Nanobody replacements against CheC

The target was the chemotaxis protein CheC from Euryarchaeota: MEISEEVIDGIRELVTIGVGHSAGMLNDLTNAHITLTVPDVHIFKMGQENAFTPVLYPMTPEGTSQVTMSFFGECTGSLHLIFPNKSAINLVIILTKEDESPDEMDALRVETLMEVGNIIMSSVMSSFSILLTSRLSFLFPSYQTGIWNMNNSASQVSSDIGIMARTRFEVHEKEIEGLLFFFLTESSFKHIQKRILEIMECGL

The starting nanobody, numbered sequentially along its chain: QVQLQESGGGLVQAGGSLRLSCAASGSTLSSSFVGWYRQAPGKQREFVAISFRKDADFAGSVKGRFTISRDNAKNTVYLQMNSLEPEDTAVYYCNVVKDGRLYWGQGTQVTVSA

A model of the two together, with the target as the first chain:
């Protein structure tokens, strides 16, 4: 599959706008000084992703905290927000101003991270609304923990295309990095690609 | 270095109109997504609009009242706000992405009196 630089750039910009808005919302909730960068966005066909996944998270033998939100309608797919477990705990502690003990994801921390995930993922999908003619239906976010396996996650939704965005949040002098994955059916991605090219007046 | 400057804010009575401007240097807005956000005192910064060239989408609370236009020769995007309500009172910000970084303007105050 050949993907033009205009499509890649459009996706990168929309993700950056959505994630940047979510950082502002989190800053307002916490009175934190949150800044945001989206240094990397990659688009890949499922089955071709192995070259970078281990490099991205080689240092999380304890596993990750994962928030997933599926969507259906004009486009069908899922969003996955993934943090190393320690990073997820640190983020929740900063946002709730709670004690650092215990050093684990308890039920309250899980609910807090799911709300954070809902804010981030909804903000990103709002920026993508310029590509759509109708609203999507979203399932309530779900939480998982453990060693994240992109292939198993993508297989559950029968996805053909993945979009990976590395995001960097700086919160209270701490740097927290997460990964945001979109997993899409091929038809959903082709729809997005066509809309980006039409809006950018490219590909004619 | 990207710099954004919002202007056109001010005090207006309910039902009135304002046009905000987002002028840029260091980035070409004609080939970029430009977002508009607002923040009222004590509230979160919220989405207002997103645009690219001739296309735009809006938050539900402003849809039908706000529109976007562009002047590419001036590297400027406009947010036309009609039928303003006191709930529209906020600082309005535009933003643009360049090189994986989101840049914001300094904001312009809009105050809508009853």
């Amino acid at each position: 599959m050949e993907i033009s630089e205009e499509v890649i750039d459009g996706i990168r910009e929309l993700v950056t706008i959505g994630v940047g808005h979510s950082a502002g919302m989190l800053n307002d909730l916490t009175n934190a000084h949150i800044t945001l960068t989206v240094p990397d966005v990659h688009i890949f066909k499922m089955g071709q992703e192995n070259a970078f996944t281990p490099v991205l998270y080689p240092m999380t033998p304890e596993g990750t905290s994962q928030v997933t939100m599926s969507f259906f309608g004009e486009c069908t797919g899922s969003l996955h927000l993934i943090f190393p477990n320690k990073s997820a705990i640190n983020l929740v502690i900063i946002l709730t101003k709670e004690d650092e003990s215990p050093d684990e994801m308890d039920a309250l921390r899980v609910e807090t991270l799911m709300e954070v995930g809902n804010i981030i993922m909804s903000s990103v999908m709002s920026s993508f609304s310029i590509l759509l003619t109708s609203r999507l239906s979203f399932l309530f976010p779900s939480y998982q923990t453990g060693i994240w396996n992109m292939n198993n996650s993508a297989s559950q939704v029968s996805s053909d295309i993945g979009i990976m965005a590395r995001t960097r949040f700086e919160v209270h002098e701490k740097e927290i990095e997460g990964l945001l994955f979109f997993f899409l059916t091929e038809s959903s991605f082709k729809h997005i690609q066509k809309r980006i090219l039409e809006i950018m007046e490219c590909g004619l | 270095q990207v710099q954004l400057q919002e202007s056109g804010g001010g005090l207006v009575q309910a039902g009135g109109s304002l046009r905000l401007s987002c002028a840029a240097s260091g980035s070409t807005l004609s080939s970029s997504f430009v977002g508009w956000y607002r923040q009222a005192p004590g509230k979160q910064r919220e989405f207002v609009a997103i645009s690219f060239r001739k296309d735009a989408d809006f938050a539900g609370s402003v849809k039908g009242r706000f529109t976007i236009s562009r002047d590419n020769a001036k590297n400027t995007v406009y947010l036309q706000m009609n039928s303003l309500e006191p709930e529209d009172t906020a600082v309005y910000y535009c933003n643009v992405v360049k090189d994986g970084r989101l840049y914001w303007g300094q904001g312009t105050q809009v105050t809508v009196s009853a």

All structures and binding effects here were computed rather than measured, and may be mistaken.

The first mutant put isoleucine in place of Thr28 (CDR1), leucine in place of Asp55 (CDR2) and lysine in place of Arg101 (CDR3). The starting binder had no reliable placement on CheC, so their contacts were unknown. These replacements yielded a predicted looser binder. It also failed to settle, leaving no contacts to explain the loss.

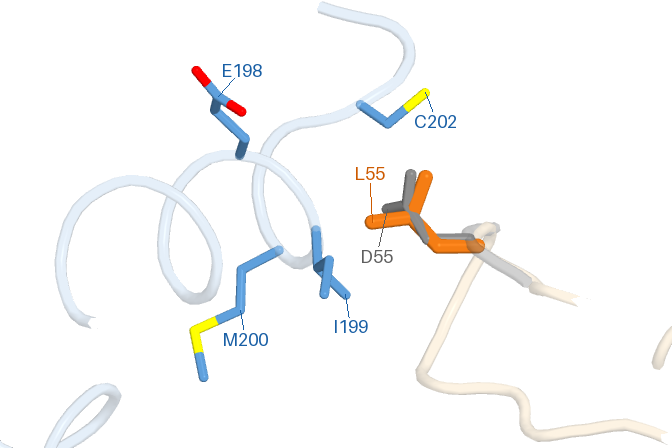
Leucine in place of Asp55 near target Ile199 and Met200, with the old side chain gray, the new one orange and target residues blue. These views use one predicted model apiece and draw its polar contacts as dashes; the discussion ignores those that don't recur across predictions.

Next came lysine in place of Phe52 (CDR2), whose contacts were likewise unknown. The binder was predicted to be tighter and became the running best. It now had a defined position, with Lys52 against target Ile199. Lysine can lay its carbon chain on a hydrophobic residue while keeping its charge in water, which may have suited this spot better than a ring.

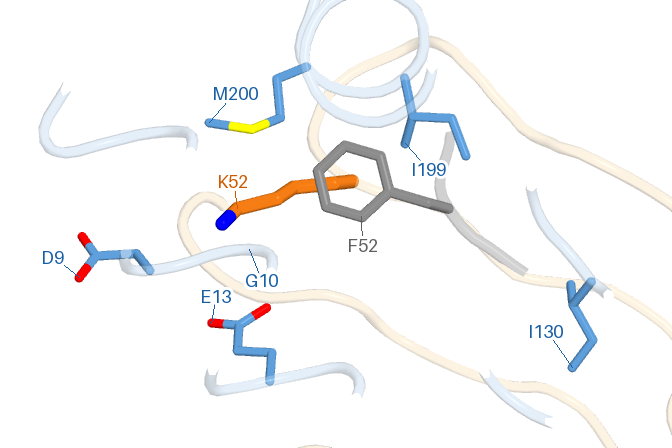
Lysine in place of Phe52, with target Glu13, Ile199 and Met200.

Arginine in place of Ser31, lysine in place of Ser32 and arginine in place of Lys52 were evaluated together. Both CDR1 serines had grazed target Glu13, and Lys52 had rested on Ile199. The computed call was strongly unfavorable. The binder lost its defined position, and no single replacement could be blamed.

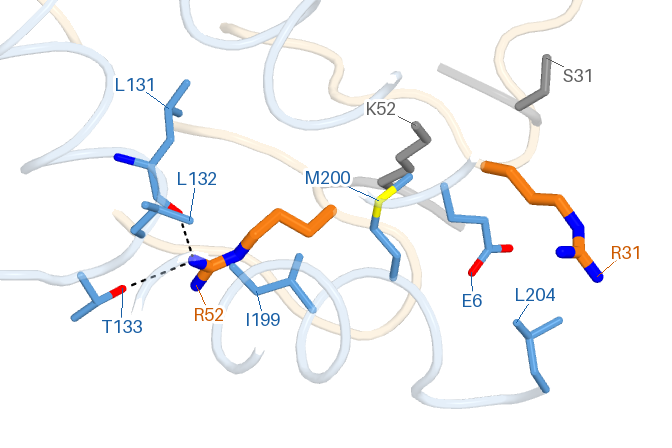
Arginines in place of Lys52 and Ser31, with target Glu6, Ile199 and Met200.

Tryptophan went in place of Asp99 (CDR3), which had lightly touched target Arg12. This yielded a much looser binder in the prediction, with no dependable placement. The large ring may have been hard to accommodate, or a weak attraction to Arg12 may have been lost.

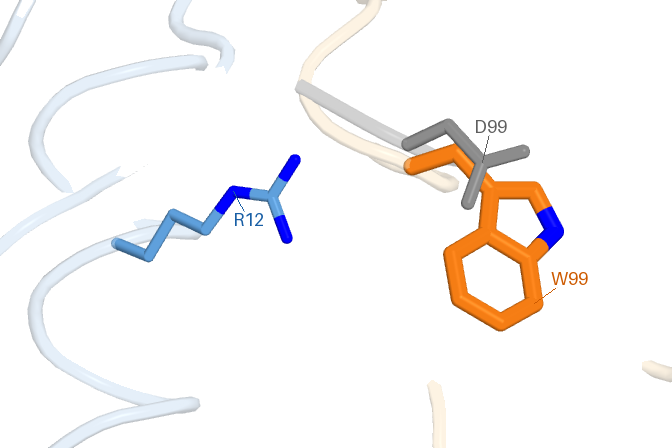
Tryptophan in place of Asp99, beside target Arg12.

The next mutant had lysine in place of Arg53, asparagine in place of Lys54 and glutamine in place of Arg101. Arg53 had formed a salt bridge with target Glu6 and lain against Met200 and Glu201; Lys54 had touched Glu201, and Arg101 had met Thr35 and Thr37. Predicted binding was far looser than for the running best. No clear complex emerged, possibly because two positive charges had been removed against an acidic target.

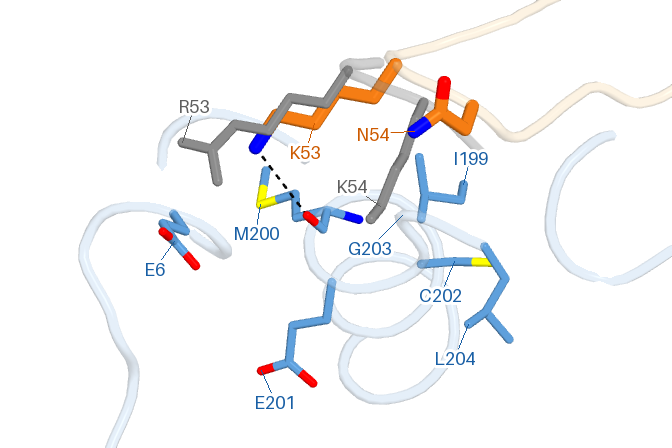
Lysine in place of Arg53 and asparagine in place of Lys54, with target Glu6, Met200 and Glu201.

Arginine was evaluated in place of Leu102 (CDR3), which had sat against target Ile17 and Gly20. The predicted effect was strongly unfavorable. The binder's position became uncertain, probably because this nonpolar stretch of helix offered little room and no partner for a charge.

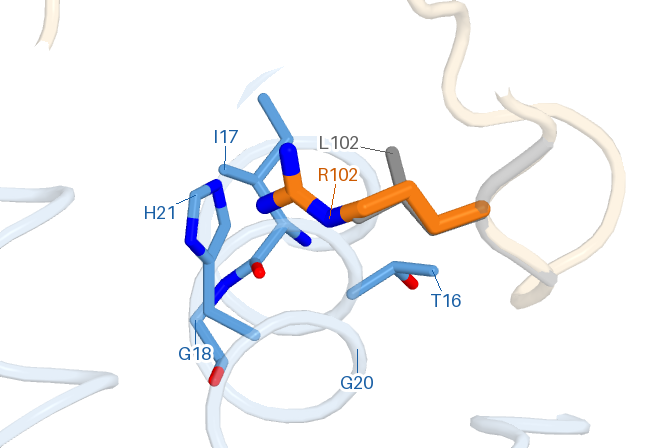
Arginine in place of Leu102, with target Ile17, Gly20 and His21.

Valine went in place of Ile50, glutamine in place of Lys52 and alanine in place of Asn95. Ile50 had brushed target Ile17 and Ile130, Lys52 had leaned on Ile199, and Asn95 had just reached His21. The result was a much looser predicted binder, which could not be placed reliably. Shorter side chains and the lost charge were both possible causes.

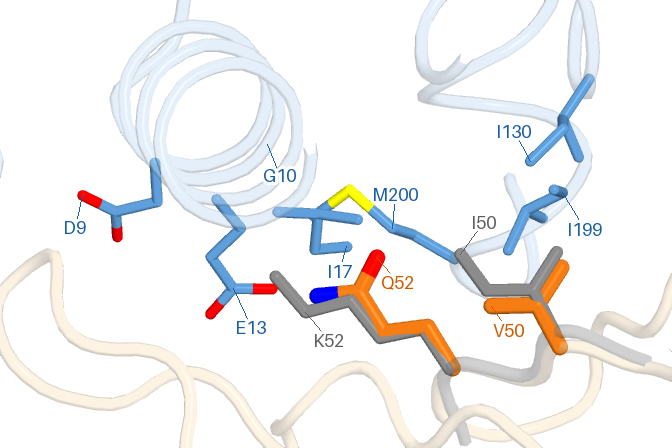
Glutamine in place of Lys52 and valine in place of Ile50, with target Ile17, Ile130 and Ile199.

Another mutant combined arginine in place of Ser32, serine in place of Lys52 and alanine in place of Val97 (CDR3). Ser32 had grazed target Glu13, Lys52 had contacted Ile199, and Val97 had covered Glu13, Thr16 and Ile17. Binding was predicted to be far tighter, and all three were carried forward. Arg32 formed a salt bridge with Glu13, Ser52 hydrogen-bonded to the Ile199 backbone, and Ala97 kept only Glu13 and Thr16. Binder Phe33 and Ile50 took over from Phe47 against target Ile130, and the backbone of binder Arg45 bonded to target His21. New polar bonds and closer seating plausibly shared the credit.

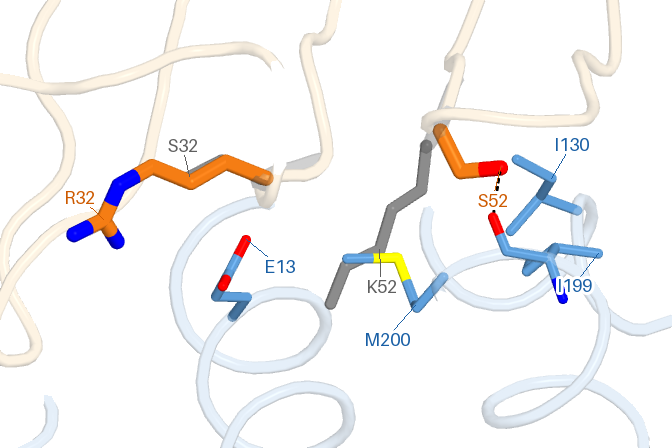
Serine in place of Lys52 and arginine in place of Ser32, with target Glu13 and Ile199.

Leucine in place of Phe33 (CDR1), proline in place of Ser51 and valine in place of Ala97 were evaluated next. Phe33 had spanned target Gly10, Glu13, Leu14, Ile130, Ile199 and Met200, its backbone bonded to Glu13. Ser51 had skimmed Ile130, and Ala97 had touched Glu13 and Thr16. The computed call was strongly unfavorable. The binder shifted: Leu33 missed Gly10, Ile130 and Met200, and Ser52 lost Ile199. Val97 regained Ile17 and binder Asp57 paired with target Arg195, but these apparently did not compensate. Leucine may have been too small, or proline may have distorted CDR2.

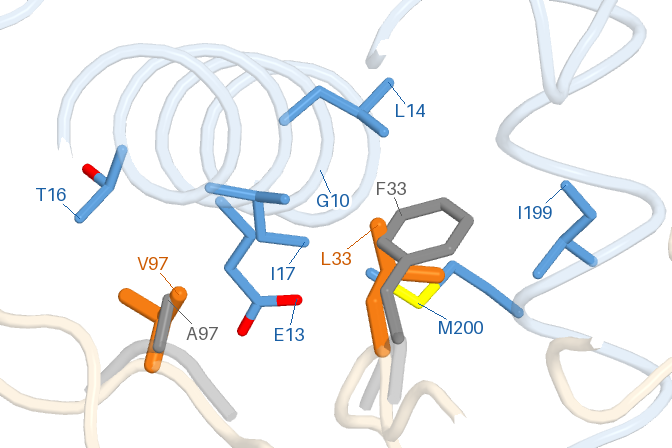
Leucine in place of Phe33 and valine in place of Ala97, with target Glu13, Leu14, Ile17 and Ile199.

Aspartate then went in place of the widely contacting Phe33, threonine in place of Asp55 and lysine in place of Gly100 (CDR3). Asp55 had touched target Ile199 and formed a salt bridge with Arg195, while Gly100 had bonded backbone to backbone with Val38. This yielded a far looser predicted binder with no settled position. A carboxylate among hydrophobic residues and beside Glu13 was one likely cost.

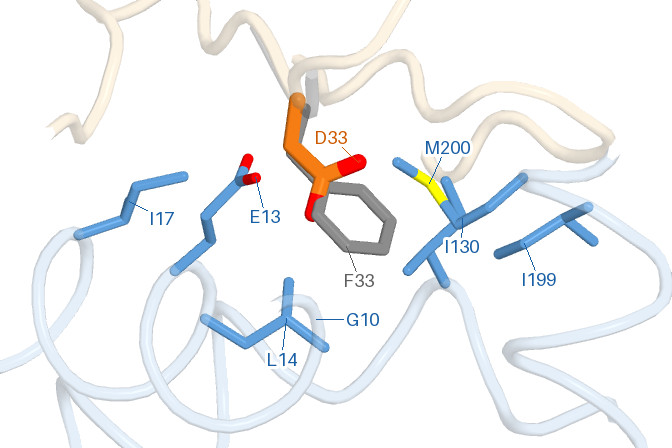
Aspartate in place of Phe33, with target Glu13, Leu14 and Ile130.

The following mutant had tryptophan in place of Ile50, methionine in place of Arg53 and tryptophan in place of Gly100. The old residues had respectively met target Ser127 and Ile130, Cys202, and the Val38 backbone. Predicted binding fell far below the running best. The complex became ill defined, perhaps because two large rings crowded close contacts.

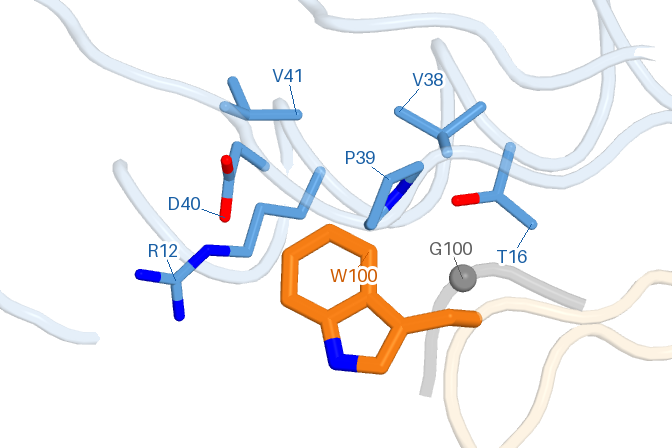
Tryptophan in place of Gly100, with target Arg12, Thr16 and Val38.

Glutamine in place of Phe33 was evaluated with leucines in place of Asn95 and Gly100. Phe33 had covered the patch around target Leu14 and Ile130, Asn95 had grazed Ile17, and Gly100 had bonded to Val38. The predicted call was strongly unfavorable, and placement was unreliable. Losing the ring could have weakened packing, and a side chain at 100 could have obstructed the backbone pairing.

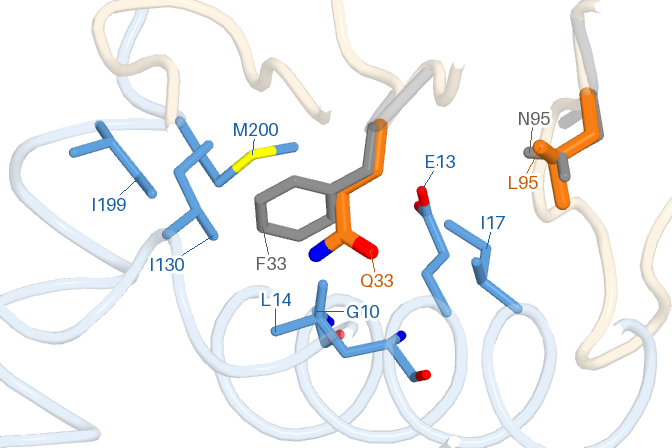
Glutamine in place of Phe33 and leucine in place of Asn95, with target Leu14, Ile17 and Ile130.

Arginine went in place of Ser31, lysine in place of Ser52 and tyrosine in place of Asp55. Ser31 had brushed target Glu13 and Met200, Ser52 had bonded to the Ile199 backbone, and Asp55 had paired with Arg195. These yielded a predicted tighter binder, which became the running best. Arg31 formed a salt bridge with Glu6, Lys52 took over the Glu13 bridge from Arg32, and both touched Met200. Tyr55 lay on Ile130, Ile199 and Leu204 and hydrogen-bonded to the Ile130 backbone. Binder Tyr37 and Arg53 gained hydrogen bonds to target His21 and the Met200 backbone, respectively. Charge pairing and wider hydrophobic coverage probably both helped.

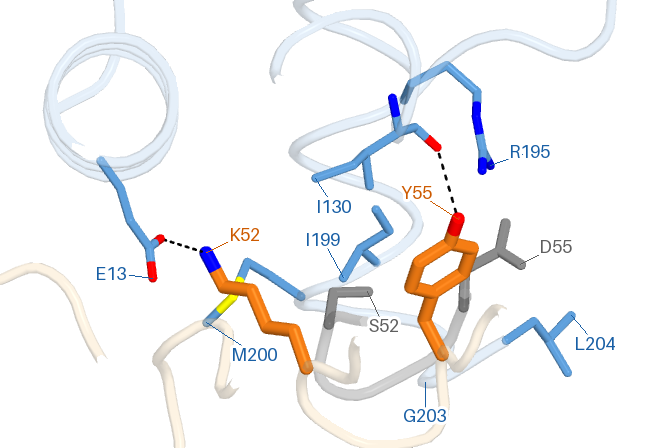
Tyrosine in place of Asp55 and lysine in place of Ser52, with target Glu13, Ile130, Ile199 and Leu204.

A further mutant put glutamine in place of Arg32, serine in place of Arg53 and glutamine in place of Tyr55. Arg32 had only skimmed target Glu13, Arg53 had bonded to Met200, and Tyr55 had covered Ile130, Ile199 and Leu204. Binding was predicted to be looser than for the running best. Gln32 still skimmed Glu13, but Ser53 lost Met200, Gln55 kept only Ile199, and Arg31 lost its bridge to Glu6. These losses seemed to outweigh new contacts with target His21, Met25 and Ser129.

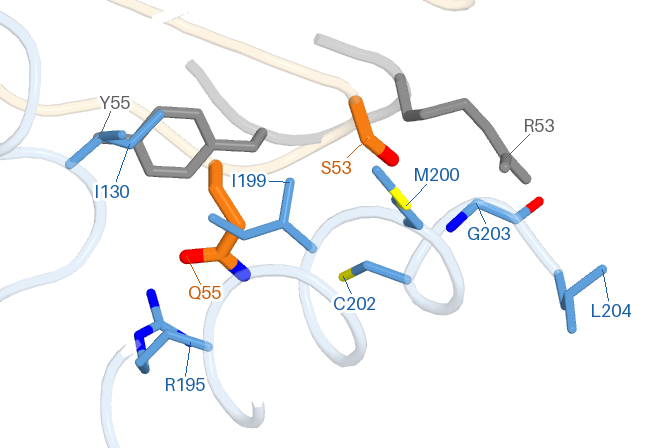
Glutamine in place of Tyr55 and serine in place of Arg53, with target Ile130, Ile199 and Met200.

Serine in place of Phe33, valine in place of Asp99 and tyrosine in place of Gly100 were evaluated together. Phe33 had packed against target Glu13, Leu14, Ile17 and Ile130, Asp99 had made no lasting contact, and Gly100 had bonded to Val38. The computed call was strongly unfavorable. No dependable complex remained, plausibly because the ring at 33 was gone and the Val38 pairing was crowded.

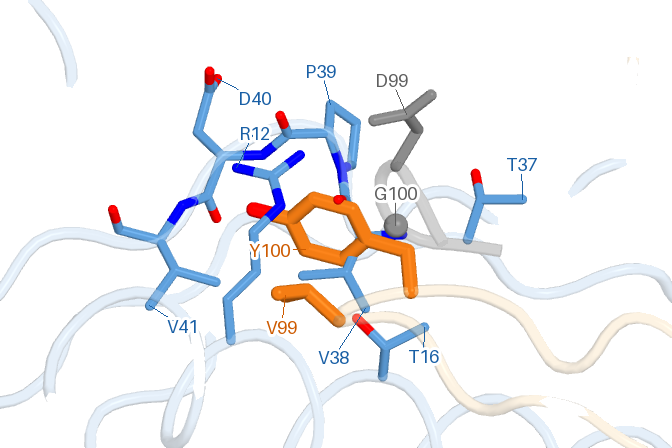
Tyrosine in place of Gly100 and valine in place of Asp99, with target Arg12 and Val38.

The best design overall carried Arg31, Arg32, Lys52, Tyr55 and Ala97. It had a confidently modelled interface and was predicted to bind far more tightly than the start.

Its sequence was: QVQLQESGGGLVQAGGSLRLSCAASGSTLSRRFVGWYRQAPGKQREFVAISKRKYADFAGSVKGRFTISRDNAKNTVYLQMNSLEPEDTAVYYCNVAKDGRLYWGQGTQVTVSA

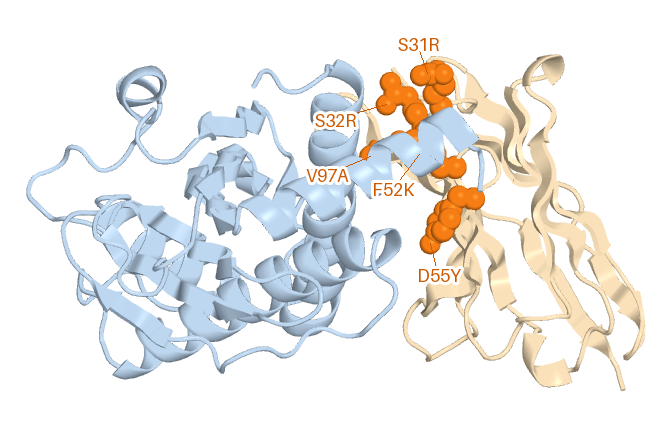
The final complex, with the target pale blue, the binder pale orange and side chains differing from the start as orange spheres.

The predictions favored nonpolar coverage of CheC's helices: binder Phe33 on target Leu14, Ile17 and Ile130, Ile50 on Ile130, Tyr55 on Ile130, Ile199 and Leu204, and Leu102 on Ile17, Gly20 and His21. They favored long, positive side chains alongside, with Arg31 reaching target Glu6, Lys52 reaching Glu13, and Arg53 bonding to the Met200 backbone. Framework Tyr37 and Trp104 held target His21, while small residues, Ala97 and Gly100, sat against target Thr16 and Val38.

On their own, arginine at binder position 102 and tryptophan at 99 were predicted to be very costly. Every mutant that replaced Phe33 or Gly100 also fared far worse, so the predictions favored keeping both, although neither was ever replaced alone.